The site on deoxyuridine 5'-triphosphate nucleotidohydrolase (dUTPase) posed a problem of mixed chemistry. Its β-strands and loops presented backbone groups able to hydrogen bond, with hydrophobic side chains set close to polar and charged ones. A binder had to cover the greasy parts while replacing the water it stripped from the rest.

Target sequence: MKINIKRIDKTLPLPKYETAGSVGFDLICRESAEIVPQSIVLIPANVIVETPPGYMLMVCLRSSTPRKFGLMVPQGVGIVDNDYCGEEDELKIQVYNFTDSIVNVERGSRIAQAIFVRVDTAEWNEVEKMSAASRGGFGSTDR

Starting design, a 76-residue minibinder: GERRVVSRPLRLDRHGPAAEAEIERAIADFKARHADDPGLELMLYYNPRTGYYYISASPDEELRDAFDAFVAELAR

Predicted complex (target, then binder):
Amino acid sequence: MKINIKRIDKTLPLPKYETAGSVGFDLICRESAEIVPQSIVLIPANVIVETPPGYMLMVCLRSSTPRKFGLMVPQGVGIVDNDYCGEEDELKIQVYNFTDSIVNVERGSRIAQAIFVRVDTAEWNEVEKMSAASRGGFGSTDR
Amino acid sequence: GERRVVSRPLRLDRHGPAAEAEIERAIADFKARHADDPGLELMLYYNPRTGYYYISASPDEELRDAFDAFVAELAR
Repeated sequence: MKINIKRIDKTLPLPKYETAGSVGFDLICRESAEIVPQSIVLIPANVIVETPPGYMLMVCLRSSTPRKFGLMVPQGVGIVDNDYCGEEDELKIQVYNFTDSIVNVERGSRIAQAIFVRVDTAEWNEVEKMSAASRGGFGSTDR
Repeated sequence: GERRVVSRPLRLDRHGPAAEAEIERAIADFKARHADDPGLELMLYYNPRTGYYYISASPDEELRDAFDAFVAELAR
């Protein structure tokens, strides 16, 4: 599928899928970071991505990042909405330094990845009573 | 100079909405005083494990000392 993408700094490469089997593309740190123990930072990822309707963009770390850097994603994963694609809506990599040492990340590092995930949104149909047939069987219509 | 993301602990005796509002006003004032660095972004958060607030920021090289002084001044 074709995705609109803008780079903030064109001296860094566009993200790419590393192999034919890759489901995620690596994000590239636009700035170096110095992260004190037990702290959270947002590292700019150099791109604005227009995620199409019916999808979300999921941001997570590469599998090696926790053991290589001592970083984790404090919210589990980043969930990027379709409308987070204006001129100020650069993707950010939110990371937590779970170690007792300063962690340094160099500009150009690939510590995170992003994945386009198909999603649906709900329209609520609020009910007063759920079907009592959790075991199947006899819902009542005589009341 | 070169921009770098940094984080710093802000050690205060208090936390909660009133403390956060006071710090956020100081952050807004600091950002306004340095409007000549349009890439400067700041974030405040509280870590209950350490009992500290933290400020992360993206100062350029010329602003790093000023940012550290700002954090130190808030802690008084």

Every structure and every effect on binding described here came from computational prediction, and none was measured.

In the starting model, the binder's first strand paired with the target backbone at Ser32 and Glu34, while its second and third strands lay against the target from Val36 to Leu42. Each mutant was made from the best design so far, called the template, and compared with it. All swaps were in the binder.

## R4K/Y54D

Binder Arg4, in the first strand, rested on target Ser32 and hydrogen bonded to Asn104, and binder Tyr54, in the third, covered target Val36 and Ser39. In silico, R4K/Y54D lowered affinity sharply. The mutant could not be placed reliably on the target. Trading an aromatic ring for a carboxylate beside a valine was plausibly costly, but the swaps were not tested separately.

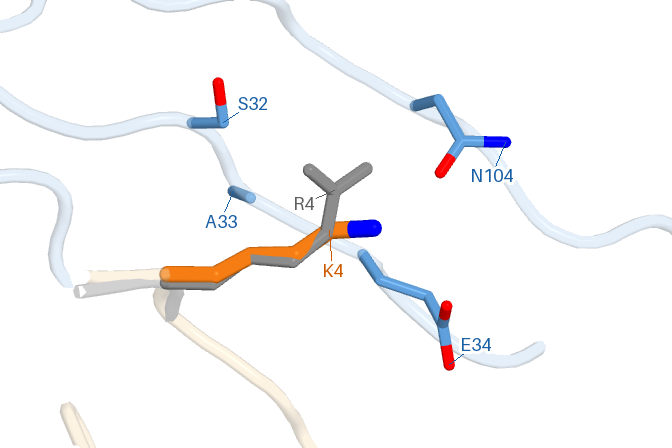
R4K near target Ser32, Glu34 and Asn104, with the old side chain in gray, the new one in orange and target residues in blue. In every panel, a dashed line is a polar contact in that particular model; the description keeps to bonds found in a majority of the models.

## S7R/N47V

Binder Ser7 paired its backbone with target Glu34 and hydrogen bonded to Ser39 and the Val36 backbone. Binder Asn47, in the second strand, bonded to the backbone of target Gln38. What happened to predicted binding with S7R/N47V was that it fell steeply. No dependable binding arrangement emerged. Arginine may have been too large for the serine's niche, and valine has no side-chain hydrogen bond to offer, so either could have been responsible.

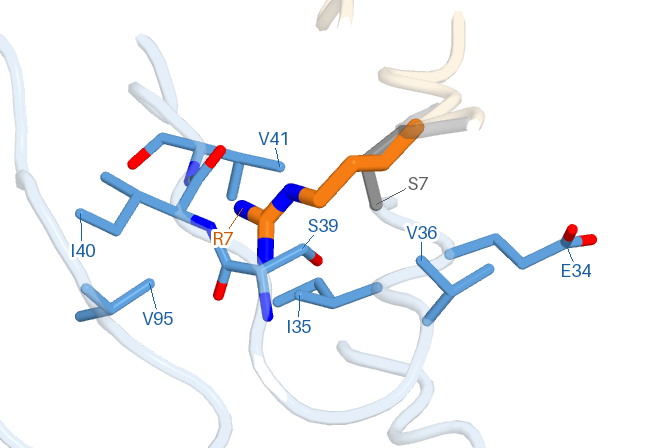
S7R, laid onto the earlier design's pose, near target Glu34, Val36 and Ser39.

## Y54Q

This swap replaced only binder Tyr54, the ring over target Val36 and Ser39. Put simply, Y54Q was predicted to make the binder stick far less tightly. The model again found no convincing complex. Glutamine is neutral, so the likely cause was the loss of a broad aromatic surface.

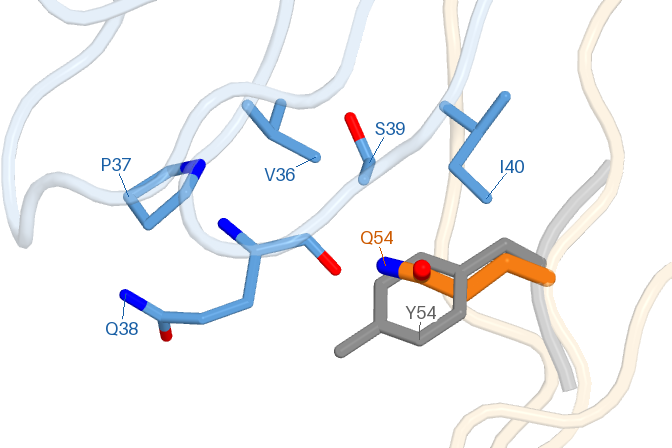
Y54Q beside target Val36, Gln38 and Ser39.

## P9V

Binder Pro9, in the first strand, only grazed target Val36. After P9V, the binder showed a computed gain in affinity over the template. Val9 made no lasting contact with the target, so contacts did not explain the gain. Valine suits β-strands better than proline and may have steadied the neighboring Ser7 and Arg8. This mutant became the template.

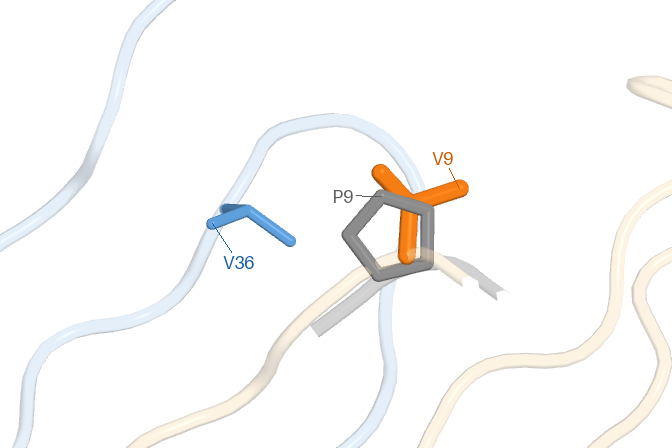
P9V near target Val36.

## Y45L/S56I

In the template, binder Tyr45 in the second strand leaned on target Ile40, and binder Ser56 in the third leaned on Val41. Looking at Y45L/S56I, the predicted verdict on binding was unfavorable. Leu45 and Ile56 touched the same respective partners. More hydrophobic side chains thus reached nothing new, and may have fitted less well, though neither could be singled out.

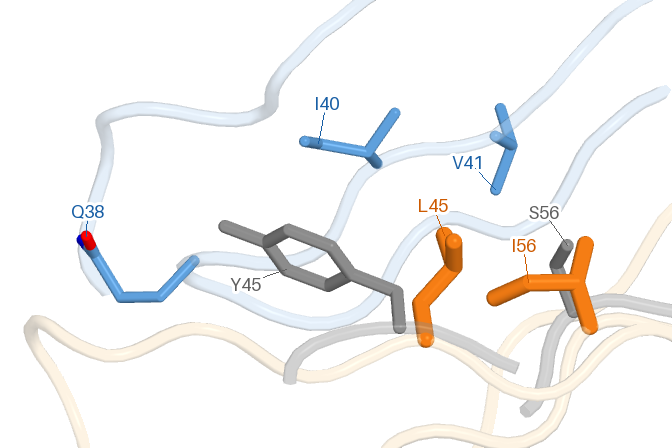
Y45L/S56I against target Gln38, Ile40 and Val41.

## Y45H

Binder Tyr45, lying against target Ile40, was next changed alone. In silico, Y45H raised affinity for the target. His45 touched Ser39 as well as Ile40 and hydrogen bonded to the Ile40 backbone. Tyrosine had done the same in the starting design, so these contacts were an incomplete explanation. A smaller polar side chain may simply have sat more comfortably by the exposed backbone. The template now carried P9V/Y45H.

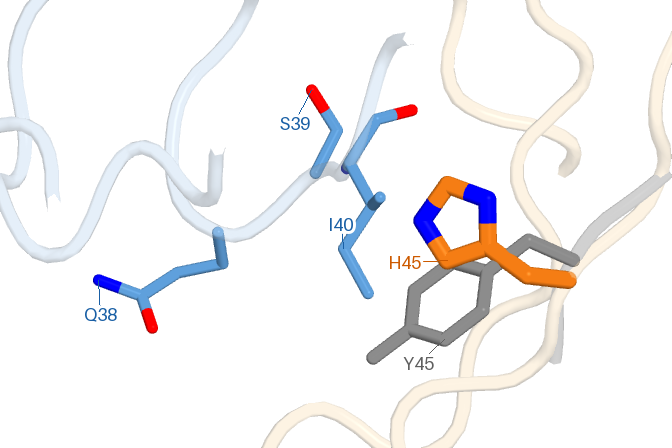
Y45H beside target Gln38, Ser39 and Ile40.

## S7K/H45N

Binder Ser7 hydrogen bonded to target Glu34, Val36 and Ser39, while binder His45 engaged Ser39 and Ile40. With S7K/H45N, modelled binding went down a long way. The binder took a different pose, with Lys7 merely resting on Glu34. Asn45 bonded to the Val36 backbone and lay against Val36, Ser39 and Val41. As with S7R/N47V, a long side chain at position 7 may have disrupted strand pairing, but the second swap again clouded the inference.

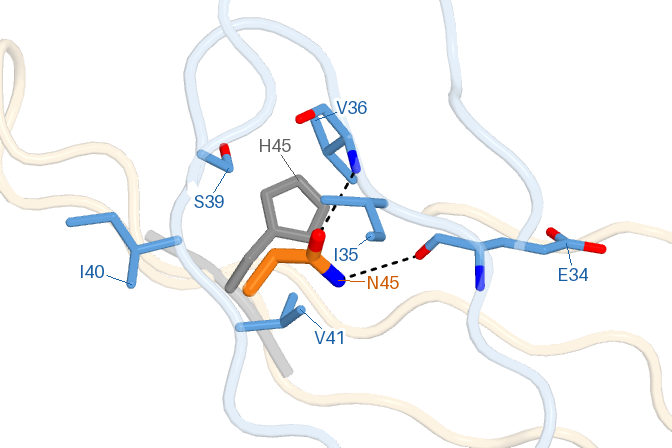
H45N, with the old binder laid onto the new pose, near target Val36, Ser39, Ile40 and Val41.

## I27M

Binder Ile27 sat in the first helix, with no persistent target contact. Put simply, I27M was expected to leave the binder sticking about as tightly as before. Met27 also stayed clear of the target, and exchanging hydrophobic residues away from the interface probably changed little. The template was kept.

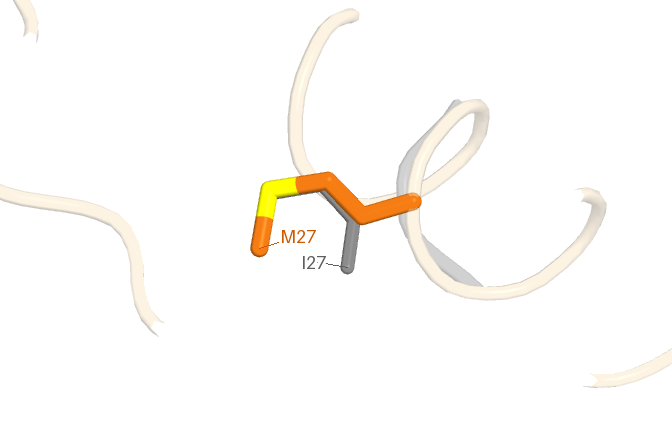
I27M, with no target residue close enough to be drawn.

## N47H

Binder Asn47 hydrogen bonded to the backbone of target Gln38. After N47H, the binder showed a predicted loss of affinity relative to the template. His47 touched target Gln38 and Tyr96 and bonded to Tyr96, but gave up the backbone bond. The compact amide's grip on the main chain was apparently worth more than the ring's wider reach.

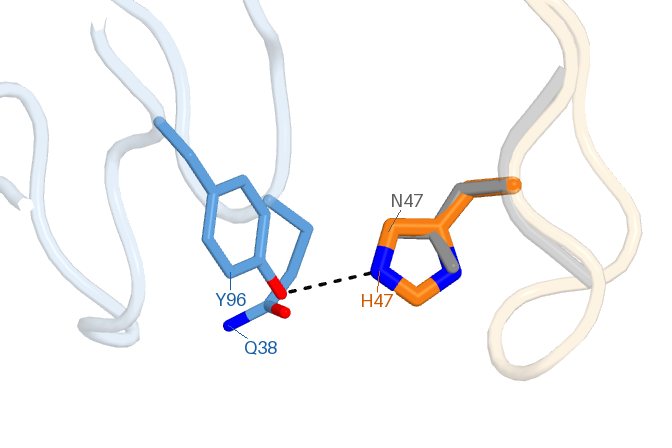
N47H near target Gln38 and Tyr96.

## S58N

Binder Ser58, in the third strand, lightly brushed target Glu31. Looking at S58N, the computed verdict was strongly unfavorable. Asn58 pressed against Glu31 and hydrogen bonded to it, and binder Tyr54 gained contact with target Ile40, including a backbone bond. However, binder Met43, His45 and Thr50 lost their packing against target Ile40, Ser39 and Gln38, respectively. The larger side chain may have won its local bond by shifting the whole sheet.

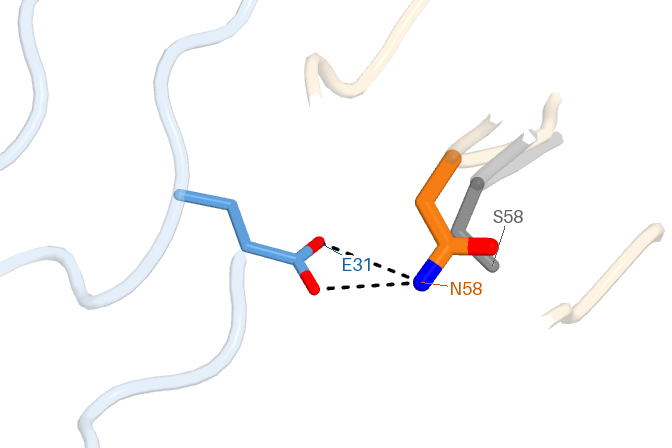
S58N next to target Glu31.

## P59I/E61D

Neither binder Pro59, in the third strand, nor Glu61, in the second helix, touched the target consistently. In silico, P59I/E61D increased affinity. The new residues also stayed off the target, but binder Ser58 now hydrogen bonded to target Glu31. Binder Arg4 left target Ser32, and binder Arg3 came close to the like-charged target Arg30. An indirect adjustment of the strand's end seemed likely, although neither swap could take the credit alone. Both joined P9V/Y45H in the template.

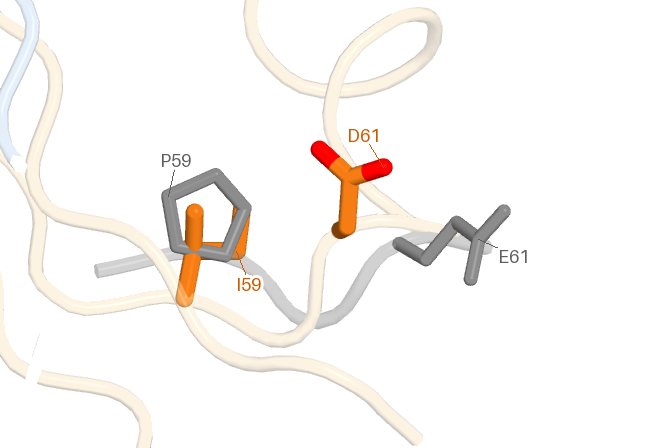
P59I/E61D, with no target residue near enough to be drawn.

## Y54V

Binder Tyr54 now spanned target Val36, Gln38 and Ser39. What happened to predicted binding with Y54V was a large drop. Val54 reached only Ser39. Binder Ser7 exchanged its bond to target Ser39 for one to the Glu34 backbone, and binder Thr50 lost target Gln38. Together with Y54Q, this suggested that the position needed the ring's size and shape, which neither a polar chain nor a small hydrophobic one supplied.

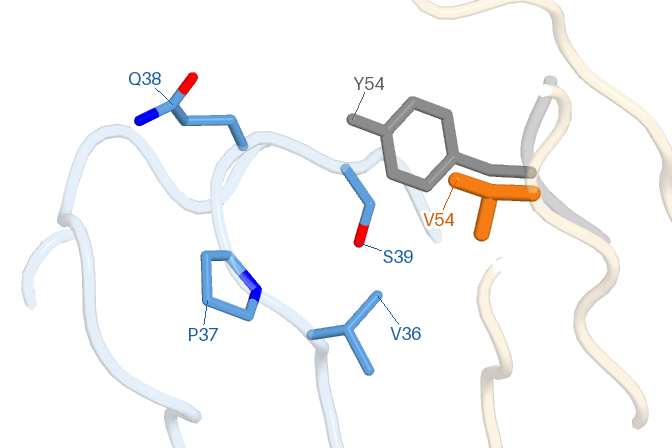
Y54V beside target Val36, Gln38 and Ser39.

## R3E/R8S

In the binder's first strand, Arg3 formed a salt bridge with target Glu31 despite nearby Arg30, and Arg8 formed one with target Glu34. Put simply, R3E/R8S made the modelled binder stick much less tightly. Glu3 lay against the like-charged Glu31, and Ser8 only skimmed target Val36.

The center also rearranged. Binder Met43 left target Ile40, binder His45 lost its Ser39 contact and its bond to the Ile40 backbone, and binder Tyr54 bonded to that backbone instead. Lost charge pairing was the likely trigger, with each swap's share unresolved.

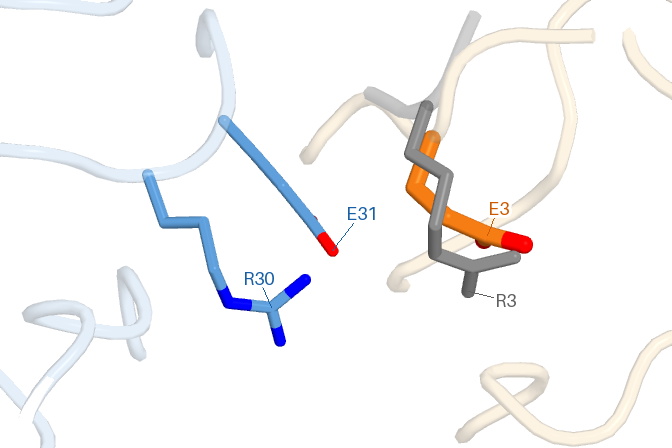
R3E near target Arg30 and Glu31.

## R49L

Binder Arg49, in the loop after the second strand, made only glancing contact with target Gln38 and Tyr96. After R49L, computed affinity fell far below the template's. Leu49 did not engage the target, and the same central rearrangement appeared, with binder Tyr54 also settling against target Ile40. Arginine's faint contacts hardly explained so large an effect. This exposed loop may have needed a polar residue.

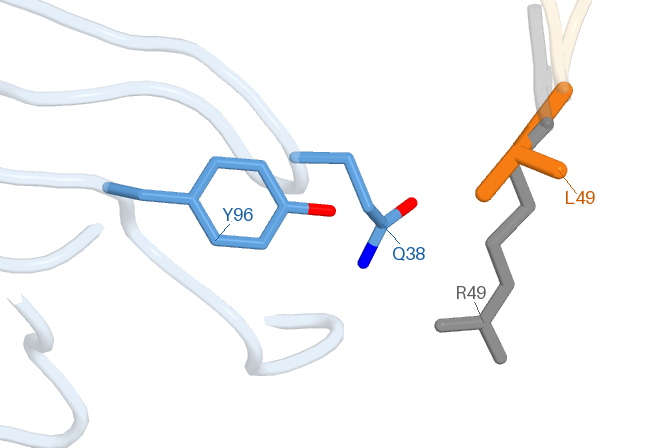
R49L near target Gln38 and Tyr96.

## R3L

Binder Arg3, paired with target Glu31 and close to Arg30, was here changed alone. Looking at R3L, the predicted verdict was very unfavorable. Leu3 still touched Glu31 but could not form a salt bridge, and the center shifted as with R49L. Attraction to Glu31 seemed to outweigh any repulsion from Arg30.

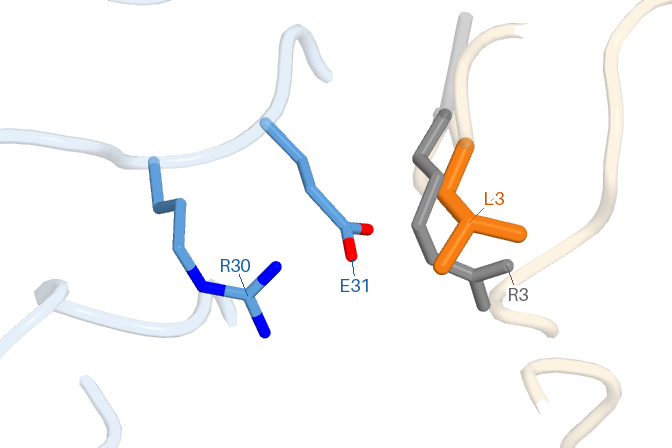
R3L against target Arg30 and Glu31.

## R8M

Binder Arg8 formed a salt bridge with target Glu34. In silico, R8M greatly reduced affinity. Met8 found no stable partner, and binder Tyr54 again replaced His45 at the target's Ile40 backbone. Methionine kept much of arginine's length, which pointed to the charged tip as the useful part.

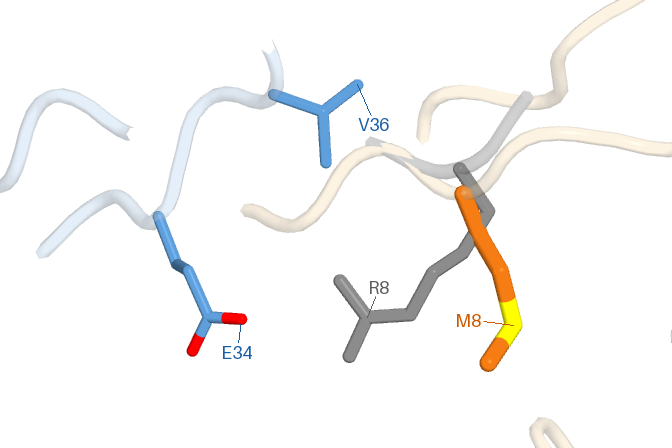
R8M near target Glu34 and Val36.

## E41K

Binder Glu41, in the second strand, formed a salt bridge with target Lys92. With E41K, expected binding went down sharply. Lys41 made no sustained target contact, and the central rearrangement recurred. Reversing the charge removed an attraction and probably introduced repulsion from Lys92.

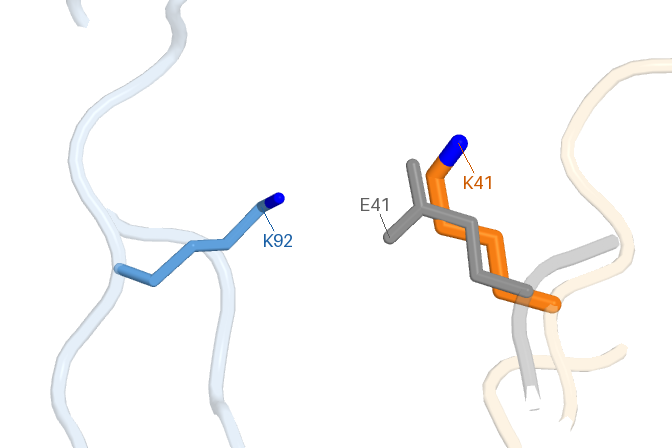
E41K near target Lys92.

## H45D

Binder His45 lay against target Ser39 and Ile40 and bonded to the Ile40 backbone. Put simply, H45D was predicted to leave the binder sticking about as tightly as before. Asp45 only brushed Ile40, so the contacts did not account for the outcome. Histidine's backbone bond appeared dispensable, and its loss in other mutants may have been a symptom of wider movement. The template kept His45.

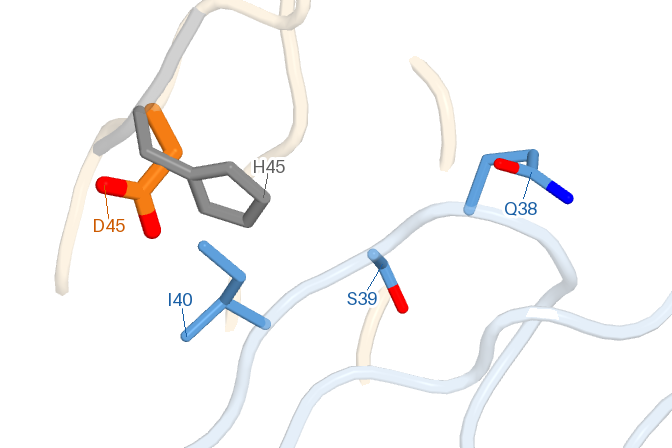
H45D beside target Gln38, Ser39 and Ile40.

## R49I

Binder Arg49 sat at the fringe of target Gln38 and Tyr96. After R49I, the binder showed a large predicted loss in affinity. Ile49 stayed out of steady contact, and the center rearranged as with R49L. The matching results suggested that this loop disfavored aliphatic side chains, though direct contacts did not show why.

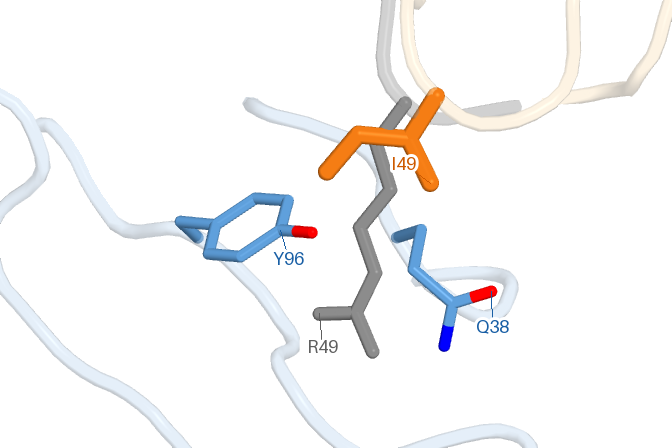
R49I near target Gln38 and Tyr96.

## The resulting design

The best design overall carried P9V/Y45H/P59I/E61D. Its predicted binding was far better than the starting design's, and its interface was modelled with confidence.

Final sequence: GERRVVSRVLRLDRHGPAAEAEIERAIADFKARHADDPGLELMLHYNPRTGYYYISASIDDELRDAFDAFVAELAR

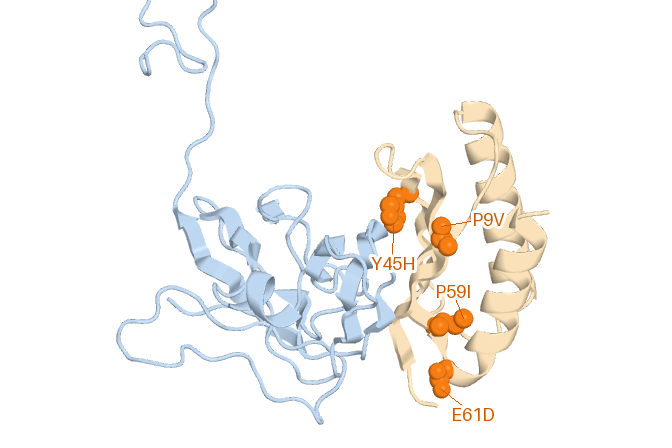
The whole final complex, with the target in pale blue, the binder in pale orange and side chains that differ from the start as orange spheres.

## What the target wanted

The predictions favored a binder strand paired with the target backbone at Ser32 and Glu34, through Val5 and a small, hydrogen-bonding Ser7. Around it they favored complementary charges: binder Arg3 for target Glu31, Arg8 for Glu34, and Glu41 for Lys92. Binder Arg64 also paired with Glu34 in the final model, but was never varied.

At the center, they favored a large aromatic side chain at binder position 54, over target Val36, Gln38 and Ser39, and a compact amide at 47 for the Gln38 backbone. Position 45 did best with histidine or aspartate, and 58 with serine. Binder Met43, also never varied, covered the target's hydrophobic Ile40, Val41 and Leu42. Replacing the strand prolines with β-branched residues accompanied predicted gains, although only P9V was tested alone.

The predictions argued against removing or reversing the paired charges, shrinking Tyr54, enlarging Ser58 or putting an aliphatic residue in place of Arg49. Less certainly, they argued against long side chains at position 7. A new local contact was no guarantee of better predicted binding when it came at the expense of existing ones.